# Recognition of an RNA methyltransferase by a helical minibinder

The target was an RNA methyltransferase from Alphaproteobacteria.

Target sequence: MTMTRKFLLVADGSDESRMAAYFAARRARNTGGAVTILAVAEADGSGELWLGVGEAMRAEALTRAETALECLAEDVEEVTGARPEVILREGVMLDELRKLISEDDAIAILVLGAAPEGDGPGPLVAGLARGKGLFDERVIPVTVIPAGLTREQLKALA

Starting binder sequence: PSEEELQALFEEIKQILEEARQADTEEEFEALLEELEEILEELDGMDPDDPAVQALEKFAKVAYSSVEMLQGMERRRRRRAARRQ

Predicted starting complex, target first:
């Protein structure tokens, strides 16, 4: 059996994640690969005063992550014609990303979008630029899609 | 602010989120966003050092962001349906 190479995406509801998804989907289509999408519901440590607030915020974090996943999955399926693998985790974004890359050897490339605003490219991309440890055990290439590219440009480059 | 008042705001935010999951018109989403803005204004008038006020303000902001995400998804769903026709 030939192992299908996976293009890994992170779903966070941002416009830049959707541009990354478009590029990854085009690459997967052009190479016979597949797309895998990770969303991480990050725990909020607030709300101890009432029993219900902490649970409500956690439930909402899960719902937002699920919504972001479905948005990207629909975008990817529109391009590739195939439903991508979707993975929902609870935890800290970098930790869960590292764990997934370590767990699944078919994940070949991580594709991220850079935020367009002047405060920086976004926390995940900024963290990678500072050498934060996605790569403690297994190293994979990271492709960062900068702000300002159009879908036409990305299609031509995929 | 009384415990009853804070509890009522908490239940309002939860109700708004439930309604947002069932909304499908632009007017519905905008009405829900306005309700959350009113809740945030009420909370702004309360003690900023009260942990319950801080927690509800954070929850309301999370809810606002969630309603915006659902609004965007519905706009996108409509565009896809229109292209198929």

Every structure and binding outcome described here was predicted, and none was measured.

## Helices 1 and 3 against target Trp50 and Glu60

The first candidate carried F10D and R21P in binder helix 1. Phe10 had rested on target Gly52, Val53 and Ala56, while Arg21 had formed a salt bridge with target Glu60. The predicted interaction with the target suffered greatly, and the starting sequence remained the working design. Asp10 only grazed Val53, and Pro21 made no lasting contact. A charge on a nonpolar patch, a lost salt bridge and a proline within a helix could each have contributed.

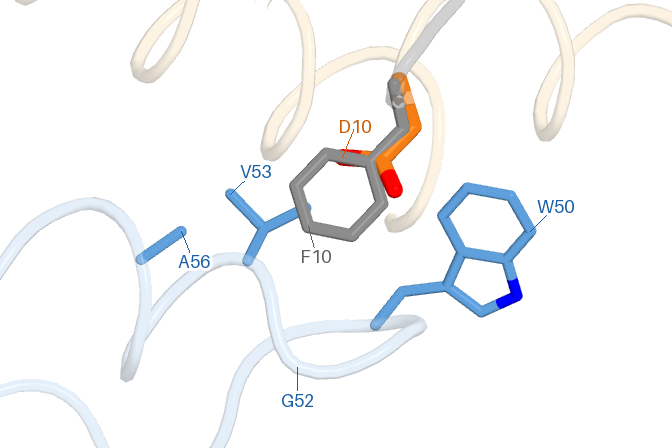
F10D beside target Trp50, Gly52, Val53 and Ala56, with the old side chain gray, the new one orange and target residues blue. These views use one predicted model apiece and draw its polar contacts as dashes; the text follows the consensus of the predictions, so the two can differ.

L6M and F59D changed binder Leu6, which lay against target Trp50, and Phe59 in helix 3, which covered target Ala56 and Met57. All told, the variant was predicted to bind much more weakly. It could not be placed reliably on the target, although burying aspartate where a phenyl ring had been was a plausible cause.

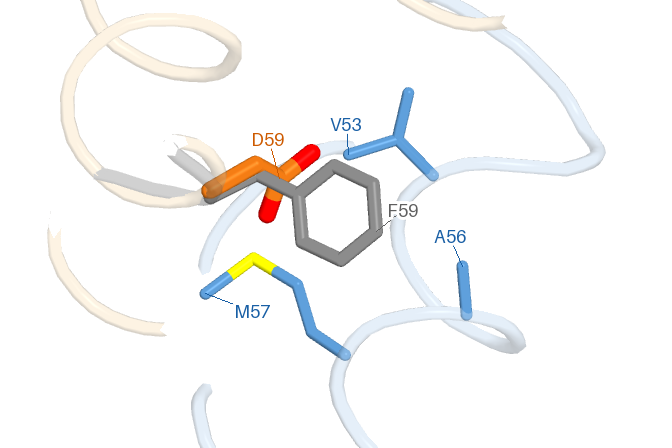
F59D laid onto the earlier design's pose, near target Val53, Ala56 and Met57.

L17H replaced a helix 1 leucine that touched target Glu60, and D50I a binder loop residue with no stable target contact. Relative to the working design, the pair seemed to strongly disfavor complex formation in the prediction. His17 hydrogen-bonded to Glu60 and reached target Thr63, while Ile50 stayed unengaged. These contacts did not explain the loss.

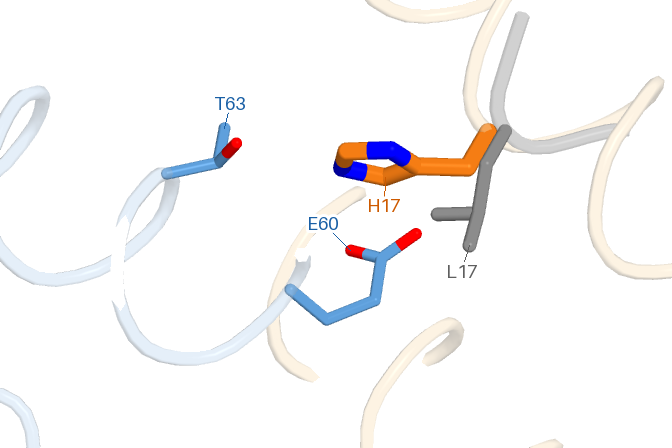
L17H with target Glu60 and Thr63.

A55F and R80N both lay in binder helix 3. Ala55 had brushed target Val53 and Met57, and Arg80 had made salt bridges with target Glu74, Asp75 and Glu78. As far as predicted binding went, the combination was highly detrimental. Phe55 pressed against target Leu49, Trp50, Val53 and Met57, while Asn80 scarcely reached Glu78. Binder Lys58 lost its contact with target Met57, and Phe59 its contact with target Ala56, suggesting that the added ring displaced its neighbors.

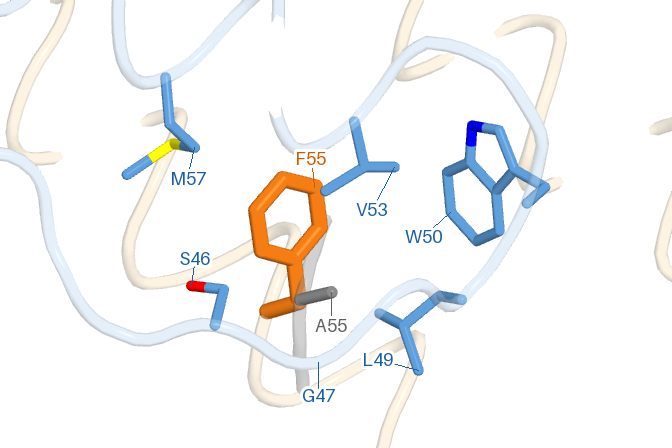
A55F among target Leu49, Trp50, Val53 and Met57.

F10W enlarged the binder ring over target Gly52, Val53 and Ala56, while S66T altered a helix 3 serine hydrogen-bonded to target Glu60. Introducing both sharply lowered the binder's expected affinity. No dependable bound arrangement emerged. Either larger side chain might have crowded the interface.

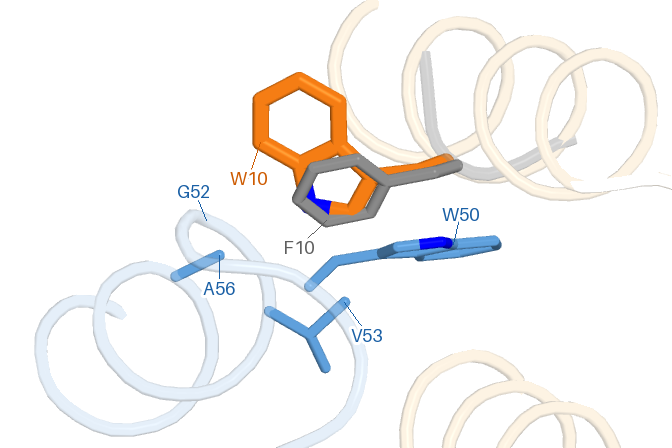
F10W laid onto the earlier design's pose, near target Trp50, Gly52, Val53 and Ala56.

L6V shortened the binder leucine on target Trp50, and S66Y replaced the serine bonded to target Glu60. The modelled interaction suffered severely. The binder's placement was uncertain, but tyrosine, like threonine before it, may have been too large for the space that serine occupied.

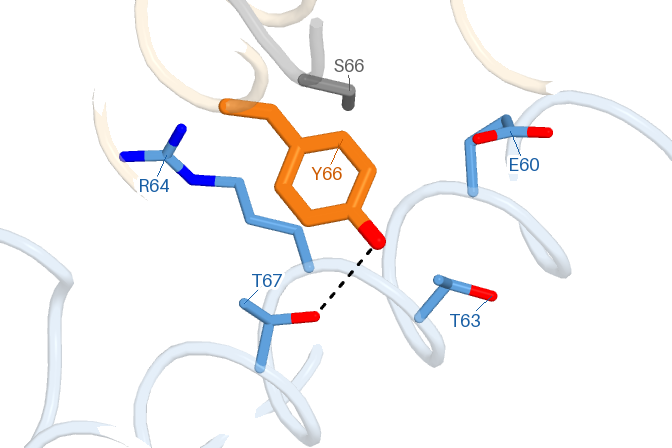
S66Y with target Glu60, Thr63, Arg64 and Thr67.

F10Q put a neutral amide in place of the ring on target Gly52, Val53 and Ala56, while P51M changed a helix 3 residue without a steady partner. All told, the variant was predicted to bind about as well as the working design, and it was not adopted. Gln10 still touched Val53 and hydrogen-bonded to the backbone of target Leu51. That bond, or new contacts farther along helix 3, may have offset the missing ring.

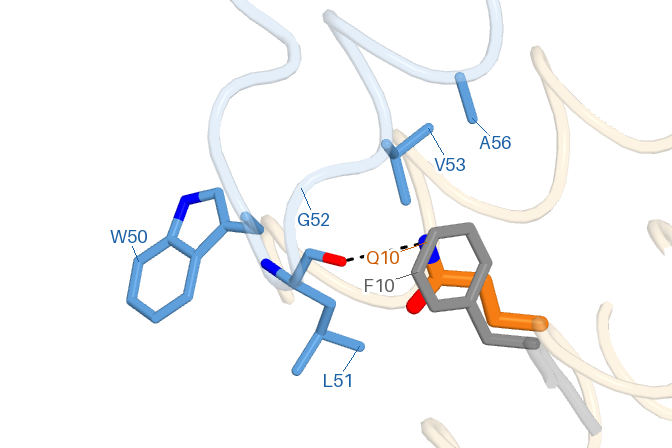
F10Q with target Trp50, Leu51, Gly52, Val53 and Ala56.

## The surfaces around target Val53 and Thr67

F10I changed the same binder phenylalanine beside target Val53, and M69V shortened a helix 3 methionine lying across target Arg64 and Thr67. Relative to the working design, the pair was predicted to disfavor complex formation. Ile10 contacted target Trp50, Leu51 and Val53, but Val69 only skimmed target Gly13 and Arg64. Valine probably lacked reach, and isoleucine offered neither a ring nor glutamine's hydrogen bond.

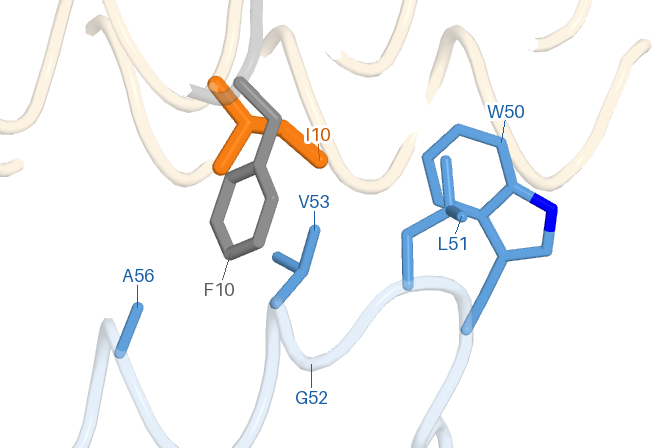
F10I with target Trp50, Leu51, Gly52, Val53 and Ala56.

M69F replaced that methionine on target Arg64 and Thr67, and R80A removed the arginine paired with target Glu74, Asp75 and Glu78. For predicted binding, the combination was beneficial, and it became the working design. Phe69 kept the methionine's partners and added target Gly13 and Ala68, while Ala80 had no lasting contact. Binder Met73 also reached target Cys71, and Arg76 bonded to the Gly13 backbone. The ring's broader packing probably outweighed the lost salt bridges, although neither mutation was tried alone.

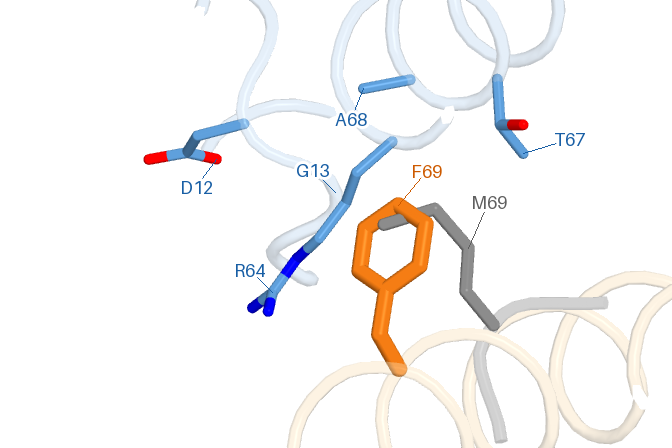
M69F with target Asp12, Gly13, Arg64, Thr67 and Ala68.

S65N changed a binder serine hydrogen-bonded to target Arg64, and F69V the ring spanning target Gly13, Arg64, Thr67 and Ala68. Introducing them greatly lowered the computed affinity. Both new residues merely brushed Arg64, so adjacent turns of helix 3 had apparently lost their hold together.

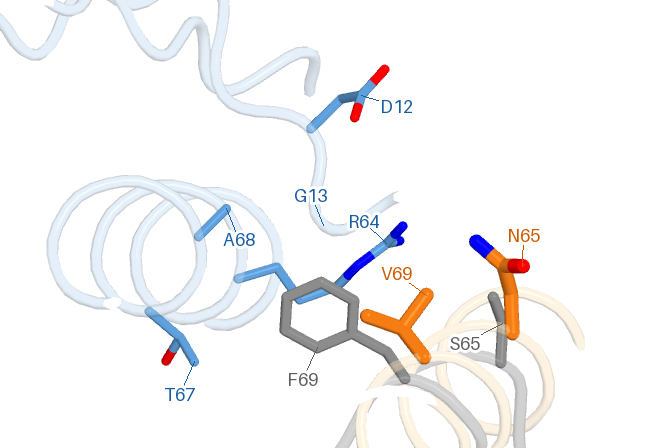
F69V and S65N near target Gly13, Arg64, Thr67 and Ala68.

A55M lengthened a binder alanine that now sat against target Glu48 and Val53, while F69L replaced the ring between target Gly13 and Arg64. The predicted interaction suffered badly. Met55 touched target Val53 and Met57. Leu69 retained target Gly13, Thr67 and Ala68 but not Arg64, which also lost its bond to binder Ser65. The salt bridge from binder Lys58 to target Glu48 disappeared too. Extra bulk at position 55, reduced coverage at position 69, or both could have been responsible.

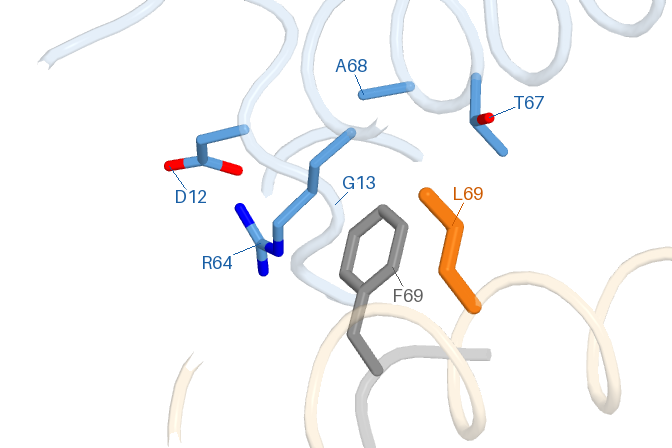
F69L near target Gly13, Arg64, Thr67 and Ala68.

## The target loop bearing Glu48 and Trp50

L6A trimmed the binder leucine on target Trp50, and E35Q neutralized a helix 2 residue with no regular target contact. All told, the variant was expected to bind much as before, and the working design was kept. Ala6 still met Trp50, Gln35 remained unengaged, and binder Val62 gained contact with target Met57. A large side chain at position 6 therefore appeared dispensable.

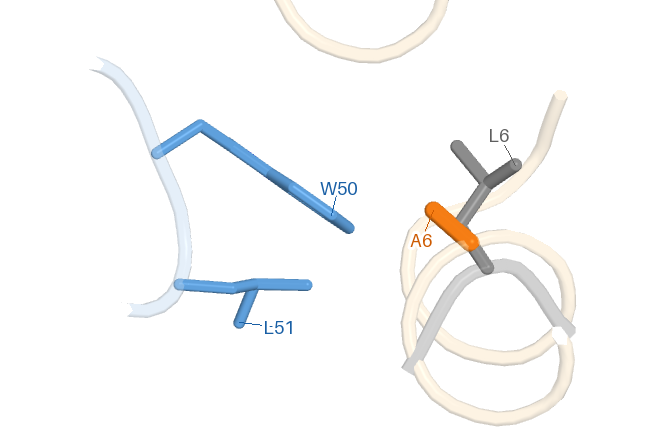
L6A with target Trp50 and Leu51.

A52L enlarged a helix 3 alanine against target Trp50. It came with K58I, at a lysine that lay along target Met57 and paired with target Glu48. Relative to the working design, these mutations seemed to heavily disfavor the modelled complex. Leu52 and Ile58 kept contact with Trp50 and Met57, respectively, but the salt bridge vanished and binder Leu56 no longer touched Trp50. Both lost charge pairing and disturbed packing around the tryptophan were possible causes.

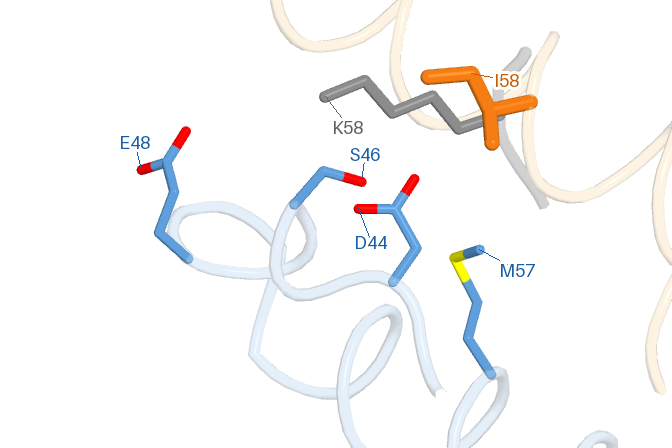
K58I with target Asp44, Ser46, Glu48 and Met57.

## The end of helix 3 near target Arg18 and Asp75

The next candidate combined R76H and A80R. Binder Arg76 had bonded to the target Gly13 backbone and paired with target Asp15, while lying close to the positive target Arg18. Ala80 had no steady partner. As far as computed binding went, the pair was beneficial and was carried forward. His76 hydrogen-bonded to target Arg18 and Asp75, and the restored Arg80 formed salt bridges with target Glu74 and Asp75. A largely neutral histidine probably eased local repulsion as arginine recovered the acidic patch, although binder Arg79 now approached Arg18.

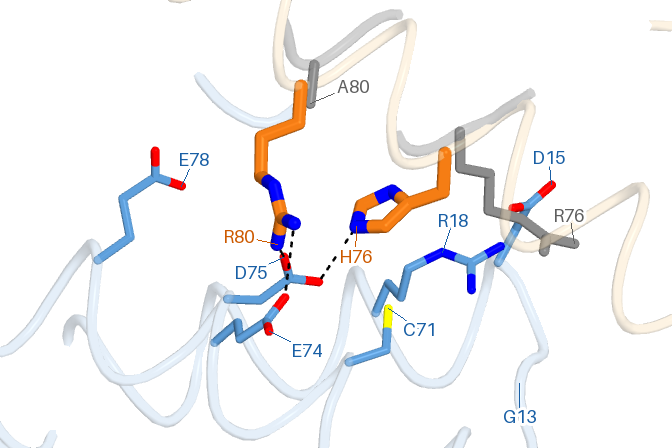
R76H and A80R with target Asp15, Arg18, Glu74, Asp75 and Glu78.

## The center and edges of the interface

F59I replaced the binder ring on target Val53, Ala56 and Met57, and S66Y again replaced the serine bonded to target Glu60. Introducing the pair steeply lowered the predicted affinity. No trustworthy bound structure resulted, as with every candidate that enlarged Ser66. Crowding there was plausible, but its effect could not be separated from the loss of Phe59.

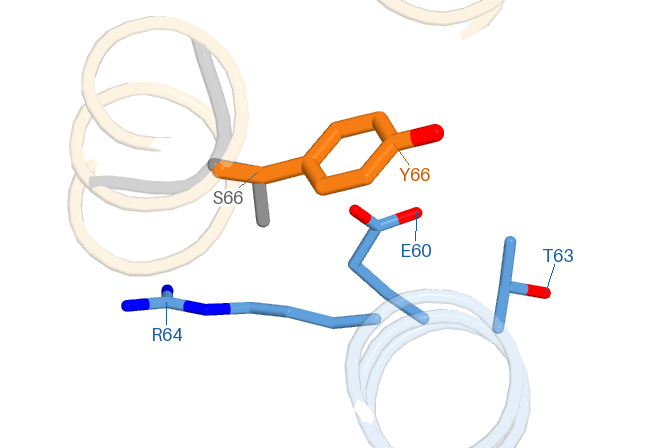
S66Y laid onto the earlier design's pose, near target Glu60, Thr63 and Arg64.

E3Q and R83K altered opposite ends of the binder. Glu3 had grazed target Trp50, and Arg83 had leaned on target Arg151 despite their like charges. The computed interaction suffered. Gln3 only brushed target Trp50 and Leu51, and Lys83 found no stable partner. Arginine's flat guanidinium group may have supplied packing that lysine could not, though the lost charge at position 3 might also have mattered.

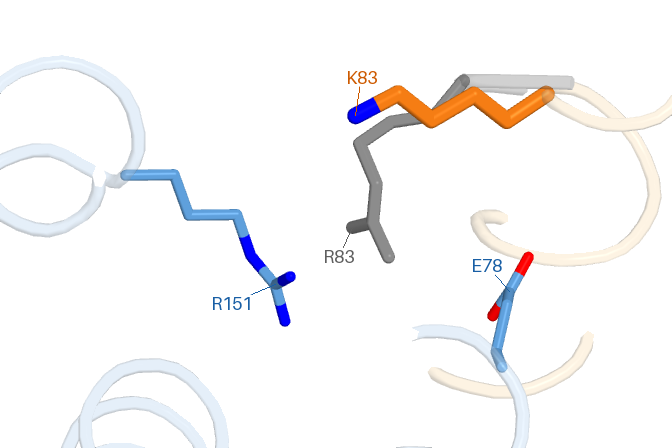
R83K with target Glu78 and Arg151.

F10L replaced the binder ring on target Trp50, Gly52, Val53 and Ala56, and H76R reverted the histidine bonded to target Arg18 and Asp75. All told, the variant was predicted to bind more weakly and was set aside. Leu10 held only Val53. Arg76 regained target Gly13 and Asp15, but both it and binder Arg80 lay near Arg18. Thinner packing and renewed repulsion were both reasonable explanations.

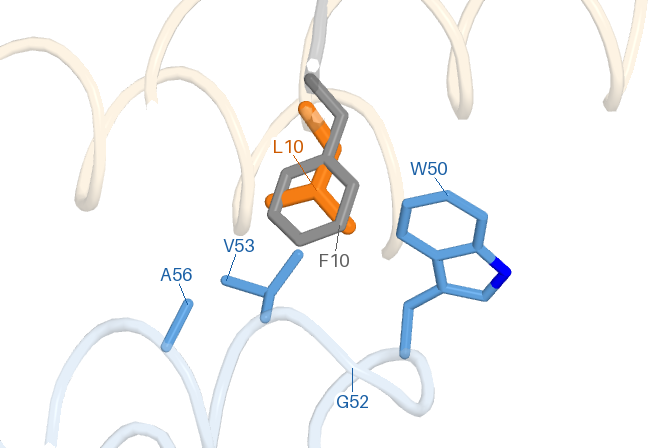
F10L with target Trp50, Gly52, Val53 and Ala56.

## The interface as a whole

The best design was the candidate that introduced R76H and A80R. Because Arg80 had been restored, it differed from the start only by M69F and R76H. It was predicted to bind far better than the starting binder, with a confidently modelled interface.

Final binder sequence: PSEEELQALFEEIKQILEEARQADTEEEFEALLEELEEILEELDGMDPDDPAVQALEKFAKVAYSSVEFLQGMERHRRRRAARRQ

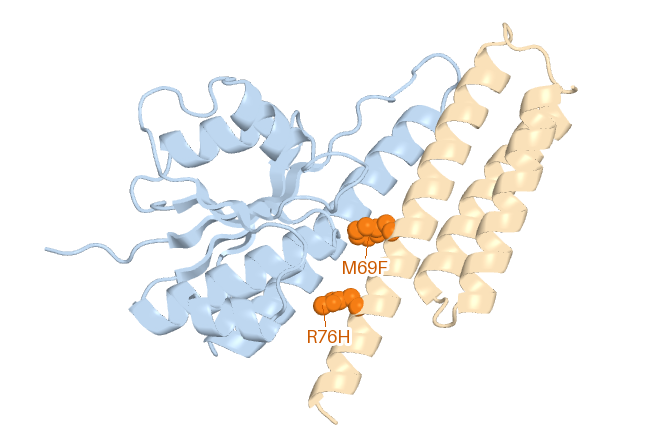
The final complex, with the target pale blue, the binder pale orange and the side chains changed by M69F and R76H as orange spheres.

The predictions favored a nonpolar binder face against target Trp50, Val53, Ala56 and Met57, built from Phe10, Leu56 and Phe59 with small alanines at positions 52 and 55. Candidates with glutamine at position 10 or alanine at position 6 held their ground. In the center, the preferred binder met target Glu60 with Leu17, Arg21 and a small hydrogen-bonding Ser66, and target Arg64 with Ser65 and a broad aromatic Phe69. Farther along, it placed His76 between target Arg18 and Asp75, and arginines at positions 80 and 84 against the acidic patch of target Glu74, Asp75 and Glu78.

The predictions disfavored candidates with aspartate at binder positions 10 or 59, proline at 21, extra bulk at 52, 55 or 66, isoleucine in place of Lys58, or a shorter aliphatic side chain at 69. Because the mutations came in pairs, each preference for a single position remained an inference.